Client: What surface does this minibinder cover on the damage-inducible protein DinB?
Target: MKSYFHQLFDYNYYCNKKLIEACSEMKEVSARTAELFSHILNAHHIWNARLNGSEPQYGVWDVHALSDWADIHYENQRASFELITNADDLEKRVGYENSEGRSFSNTLRDILFHILNHSTHHRAQIVAEIRASGAEPPALDYIFYKR
Starting binder: QEEEDEEDLEELLEFFREFFEAAEKVLALAKQFGDEDLESLIERFMDHVFDYMRIMLEGDGDEMHILMRIFRNEVEDFLEALIRRMRRALEKKR

Modelled complex:
Amino acid sequence: MKSYFHQLFDYNYYCNKKLIEACSEMKEVSARTAELFSHILNAHHIWNARLNGSEPQYGVWDVHALSDWADIHYENQRASFELITNADDLEKRVGYENSEGRSFSNTLRDILFHILNHSTHHRAQIVAEIRASGAEPPALDYIFYKR
Amino acid sequence: QEEEDEEDLEELLEFFREFFEAAEKVLALAKQFGDEDLESLIERFMDHVFDYMRIMLEGDGDEMHILMRIFRNEVEDFLEALIRRMRRALEKKR
Repeated sequence: MKSYFHQLFDYNYYCNKKLIEACSEMKEVSARTAELFSHILNAHHIWNARLNGSEPQYGVWDVHALSDWADIHYENQRASFELITNADDLEKRVGYENSEGRSFSNTLRDILFHILNHSTHHRAQIVAEIRASGAEPPALDYIFYKR
Repeated sequence: QEEEDEEDLEELLEFFREFFEAAEKVLALAKQFGDEDLESLIERFMDHVFDYMRIMLEGDGDEMHILMRIFRNEVEDFLEALIRRMRRALEKKR
């Protein structure tokens, strides 16, 4: 289970890295793309902070400059690696509060999957934005990563 | 098969030895440079590699090929992050 999550987070890292590279080669990146990619980074960071019991550094809709994306993404990956590596049991329930102060509880496994699934959802929106701009988005299919 | 597994383990241990030797040299240079962000990046990655080493040595080996593949990617990602931070540090000194 842990090794599979390590692999899925490595894939997630690969995908975001490909998008950062593509955006860095574009003459301009749309505000919508910047908002969506920043949201991926922020949400991942916030979930890592909840799992670590620490205070998040970013709000869910903070916008980051393109030049900061790679370092935030790298830090998110390292925090997730430590969380997976040091977990005693992926079925462990984790309590947290949302922005409204409501308390919830989910398994560590489901929270890790949520980070991955949420990122995939918003990456699809970014791919659509890049394509609509006339640029060629990177191929992000999981099977291509496994080749 | 046991000999192949032993050769893989010896190769892995030599890689870790070489990695930590090189990383300590780079860390020493980062300390002389006085860039705390660069020092932290290197130290945290050394801890990360030590955790990988522990998992690989304590595991049964069925997952070793998966962990080695992911570890190779992790080293590449670290080197890219290191290069970005070094470029930023040099730009600040200008």

Consultant: Its second and third helices cover a helical face where the target's aromatic Tyr13, Tyr74 and Phe81 lie among charged residues. All structures and binding effects here are predictions from modelled interfaces, not measurements. Each mutant is compared with the template, the best design so far.

Client: What does Ile55Ala do in the binder's second helix?

Consultant: It ranks far lower. Ile55 rests against target Thr85, and with alanine there is no reliable binding arrangement. The larger side chain probably provides needed packing.

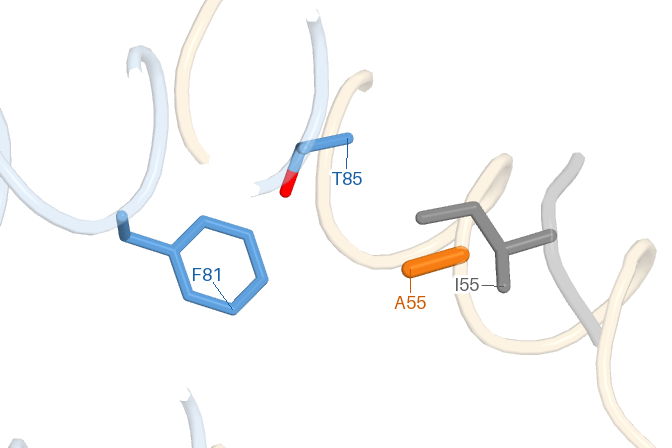
Ile55Ala near target Phe81 and Thr85, with the old side chain gray, the new one orange and target residues blue. Dashes in these pictures mark polar contacts in a single prediction; a bond that most other predictions lack is treated as absent in the text.

Client: And Arg88Gln, in the third helix?

Consultant: This mutant ranks much lower, and its placement is uncertain. Arg88 hydrogen-bonds to the backbone of target Ser67 and forms salt bridges with Asp68 and Asp71, which neutral glutamine cannot replace.

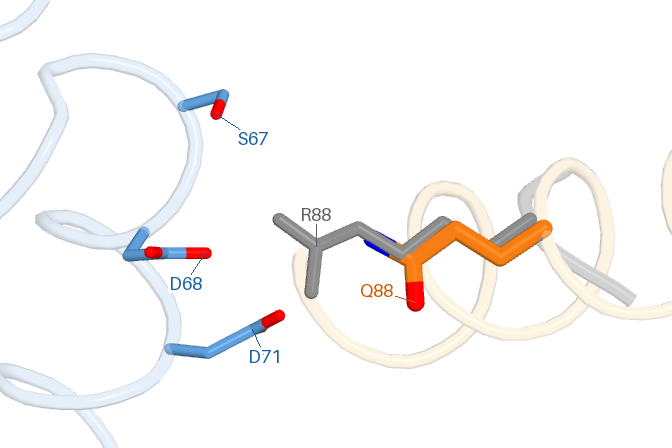
Arg88Gln, overlaid on the template's pose, near target Ser67, Asp68 and Asp71.

Client: What about Ile70Leu with Glu80Gln, both in that helix?

Consultant: The pair ranks far lower, with no dependable docking. In the template, Ile70 touches target His6, Gln7 and Asp10, while Glu80 pairs with target Lys17. Either the altered shape or the lost charge could be responsible.

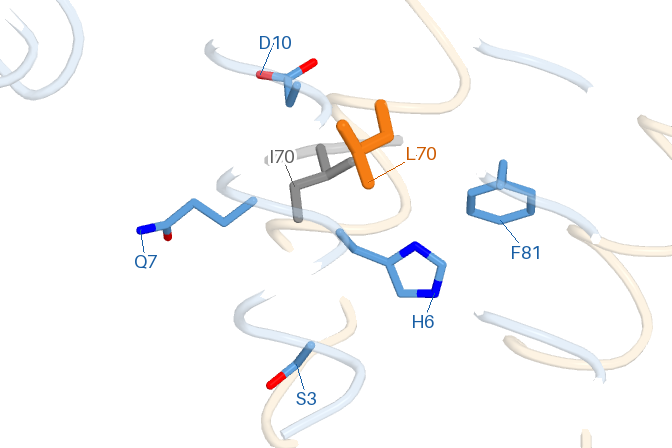
Ile70Leu near target Ser3, His6, Gln7, Asp10 and Phe81.

Client: Leu67Tyr with Glu74Gln, also in the third helix?

Consultant: That ranks higher and becomes the template. Leu67 has no lasting target contact, whereas tyrosine lies against target Ser3 and His6, hydrogen-bonding to the former's backbone and to the latter. Gln74 removes a negative charge near target Asp10. Both could help, though their shares are unknown.

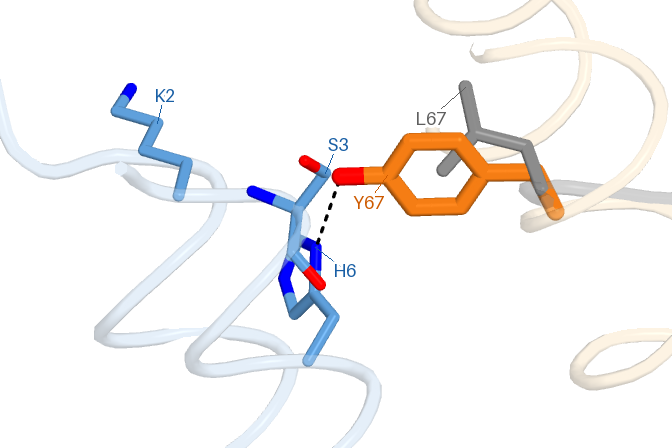
Leu67Tyr near target Lys2, Ser3 and His6.

Client: How does Glu63Arg with Tyr67His fare?

Consultant: It ranks far lower and has no trustworthy placement. Glu63 only grazes target Ser3, while Tyr67 holds Ser3 and His6. Histidine may be too short for that role, but the charge reversal could also matter.

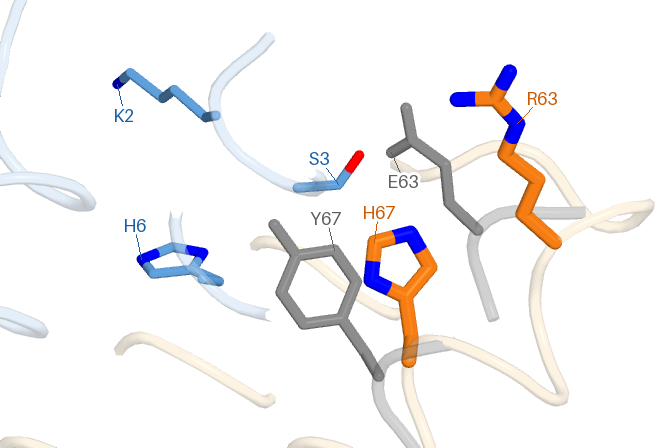
Tyr67His and Glu63Arg, overlaid on the template's pose, near target Lys2, Ser3 and His6.

Client: Arg44Tyr, in the second helix, with Ile70Met?

Consultant: Together they rank lower. Tyr44 keeps contact with target Arg78 but gives up the salt bridge to Glu75. Met70 touches the same residues as isoleucine, and binder Asn73 loses its hydrogen bond to target Asp10. The lost polar interactions may explain the drop.

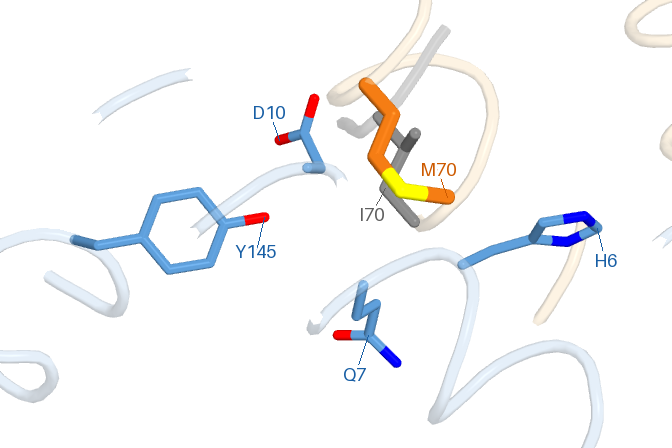
Ile70Met near target His6, Gln7, Asp10 and Tyr145.

Client: What happens with Glu80Lys alone?

Consultant: It ranks lower. The salt bridge to target Lys17 disappears, and the new lysine finds no steady partner. Binder Leu41, Asp77 and Ala81 also lose touch with target Tyr74. An acid seems better suited beside the positive Lys17.

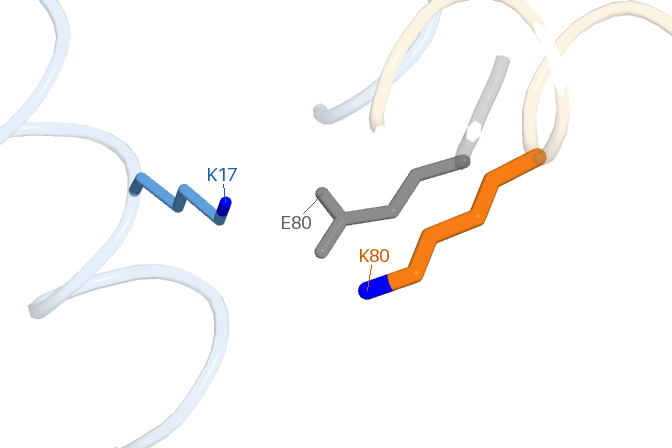
Glu80Lys near target Lys17.

Client: And His48Tyr, in the second helix?

Consultant: This one ranks higher, so it is the new template. Histidine touches target Phe81, while tyrosine spans Tyr74, Arg78 and Phe81. Its larger ring plausibly covers this aromatic patch better. Elsewhere, binder Asp77 gains a hydrogen bond to target Tyr13, while Asn73 loses its bond to Asp10.

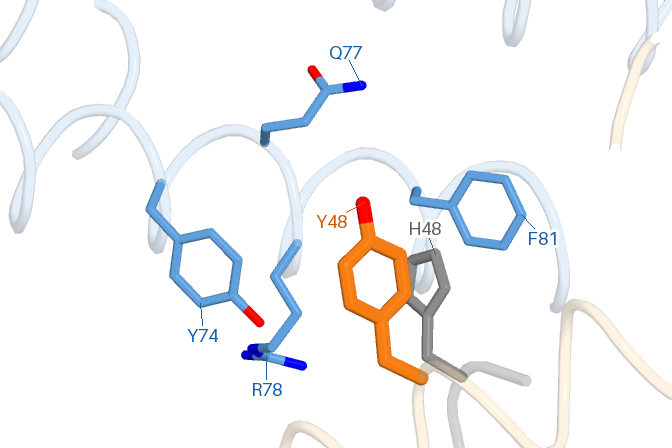
His48Tyr near target Tyr74, Gln77, Arg78 and Phe81.

Client: Arg69Pro with Ala81Ile, in the third helix?

Consultant: The mutant ranks higher, and both mutations carry forward. Alanine only brushes target Asp71, but isoleucine nestles against Asp71 and Tyr74. Proline gives up a salt bridge to target Asp10 while removing a positive charge near Lys146. Binder Arg85 also replaces Arg88 as a partner of Asp71. Fuller packing may contribute, but neither mutation is tested alone.

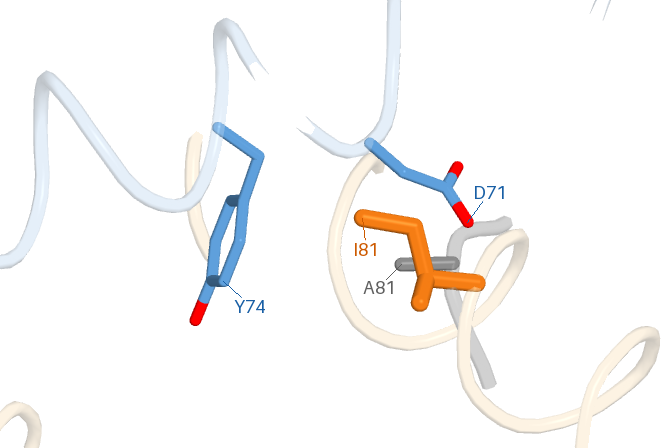
Ala81Ile near target Asp71 and Tyr74.

Client: What about Ile81Arg with Arg85His?

Consultant: It ranks about level, so the template stays. Arg81 keeps contact with target Tyr74 and adds a salt bridge to Glu75. His85 loses the bridge to target Asp71, which binder Arg88 regains. These exchanges may cancel out.

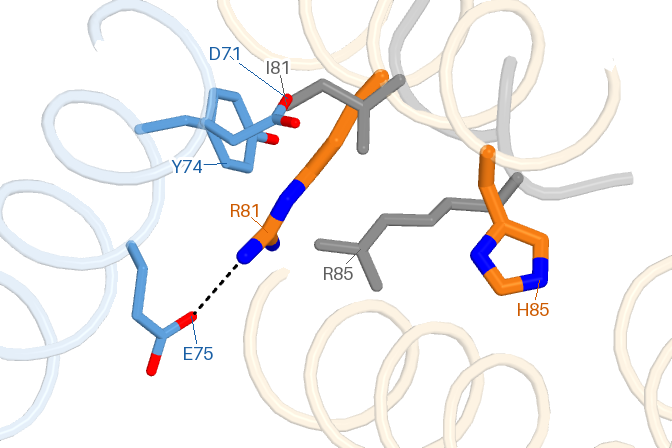
Ile81Arg and Arg85His near target Asp71, Tyr74 and Glu75.

Client: Tyr48Phe with Phe78Val, in the third helix for the latter?

Consultant: They rank far lower. Phe48 still meets target Tyr74, Arg78 and Phe81, and Val78 still meets Tyr74, so their contacts don't explain the size of the fall. The missing hydroxyl or valine's smaller bulk could matter, and binder Tyr67 also loses contact with target Phe81.

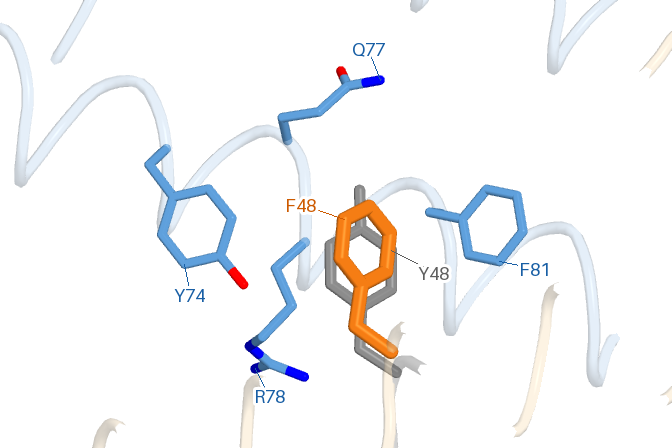
Tyr48Phe near target Tyr74, Gln77, Arg78 and Phe81.

Client: Arg54Lys, in the second helix, with Ile70Gln?

Consultant: The ranking is essentially unchanged, and neither is kept. Arg54 only skims target Thr85 and Asn86, so little seems lost when lysine makes no steady contact. Gln70 touches target Asp10 as isoleucine does, suggesting that this position tolerates a polar side chain.

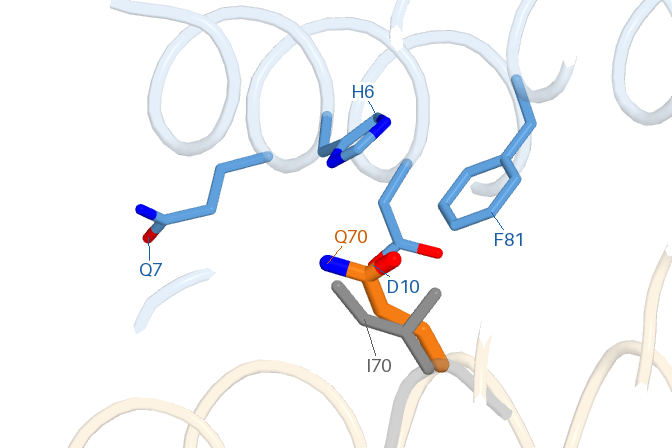
Ile70Gln near target His6, Gln7, Asp10 and Phe81.

Client: Phe45Tyr, in the second helix, with Ile70Leu?

Consultant: This combination ranks lower. Tyr45 makes fuller contact with target Tyr74, and Leu70 reaches target His6 and Gln7 as well as Asp10. Those added contacts don't account for the decline.

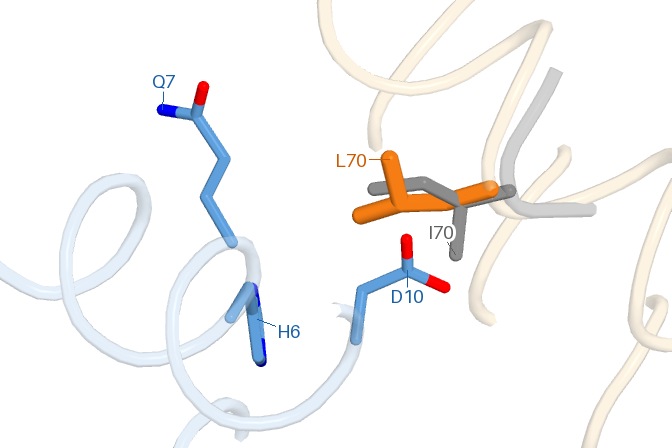
Ile70Leu near target His6, Gln7 and Asp10.

Client: How about Tyr48Ile by itself?

Consultant: Isoleucine ranks lower. It keeps target Arg78 and Phe81 but no longer reaches Tyr74, and binder Gln74 loses contact with target Tyr13. Tyrosine's reach probably helps, although the phenylalanine-bearing mutant suggests that reach alone guarantees nothing.

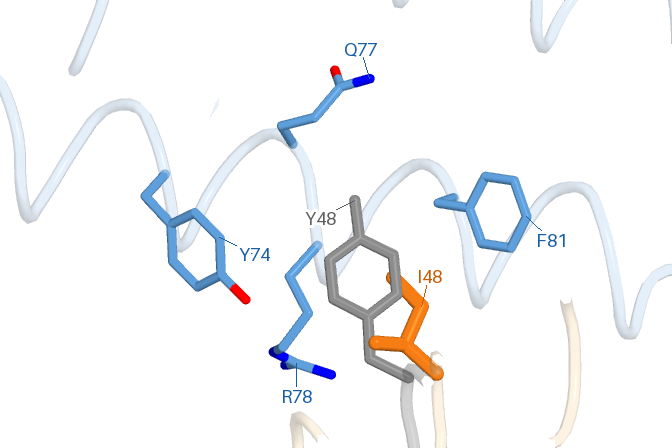
Tyr48Ile near target Tyr74, Gln77, Arg78 and Phe81.

Client: And Ile66Thr with Phe78Met, both in the third helix?

Consultant: They rank about the same, leaving the template in place. Thr66 retains contact with target Gln7, and Met78 with target Tyr74. Methionine may fill phenylalanine's space better than valine does, though the accompanying mutations differ.

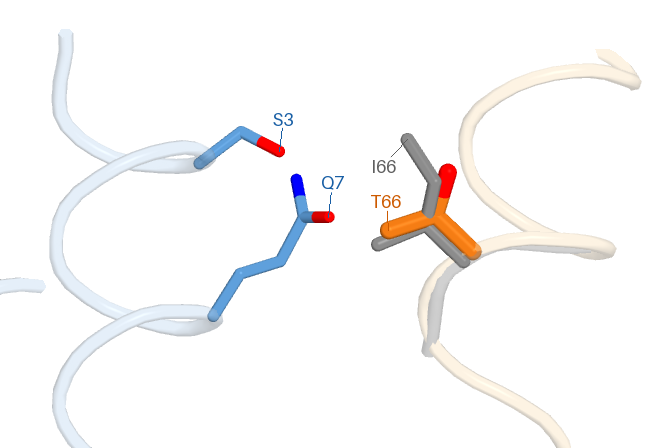
Ile66Thr near target Ser3 and Gln7.

Client: Which design comes out best overall?

Consultant: The one carrying His48Tyr, Leu67Tyr, Arg69Pro, Glu74Gln and Ala81Ile. It ranks far higher than the start, with a confidently predicted interface.
Final binder: QEEEDEEDLEELLEFFREFFEAAEKVLALAKQFGDEDLESLIERFMDYVFDYMRIMLEGDGDEMHIYMPIFRNQVEDFLEILIRRMRRALEKKR

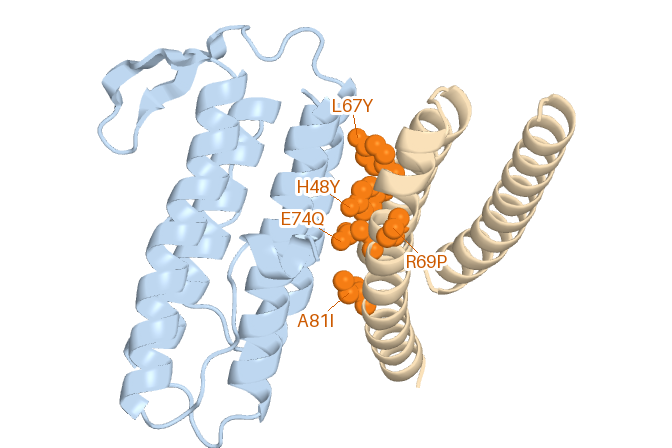
The final complex, with the target pale blue, the binder pale orange and side chains that differ from the start as orange spheres.

Client: So what does this target want from a binder?

Consultant: The predictions favor covering its aromatic patch. Binder Tyr48 spans target Tyr74, Arg78 and Phe81, supported by Tyr52 and Ile55 against Phe81 and by bulky side chains at binder positions 78 and 81 against Tyr74. Tyrosine at binder position 67 adds a ring and a hydrogen bond at target His6.

Around that patch, they favor matched charges: binder Arg44 for target Glu75, Arg84 and Arg85 for target Asp71, and acids at binder positions 77 and 80 near target Lys17. Neutral Gln74 avoids a like charge near target Asp10, though its evidence, like that for Tyr67, Ile81 and Phe78, comes from paired mutations.

In the binder, they argue against alanine at 55, isoleucine at 48, lysine at 80 and, at least in the starting design, glutamine at 88. Histidine at 67, valine at 78 and leucine or methionine at 70 are suspect, but appear only alongside other mutations.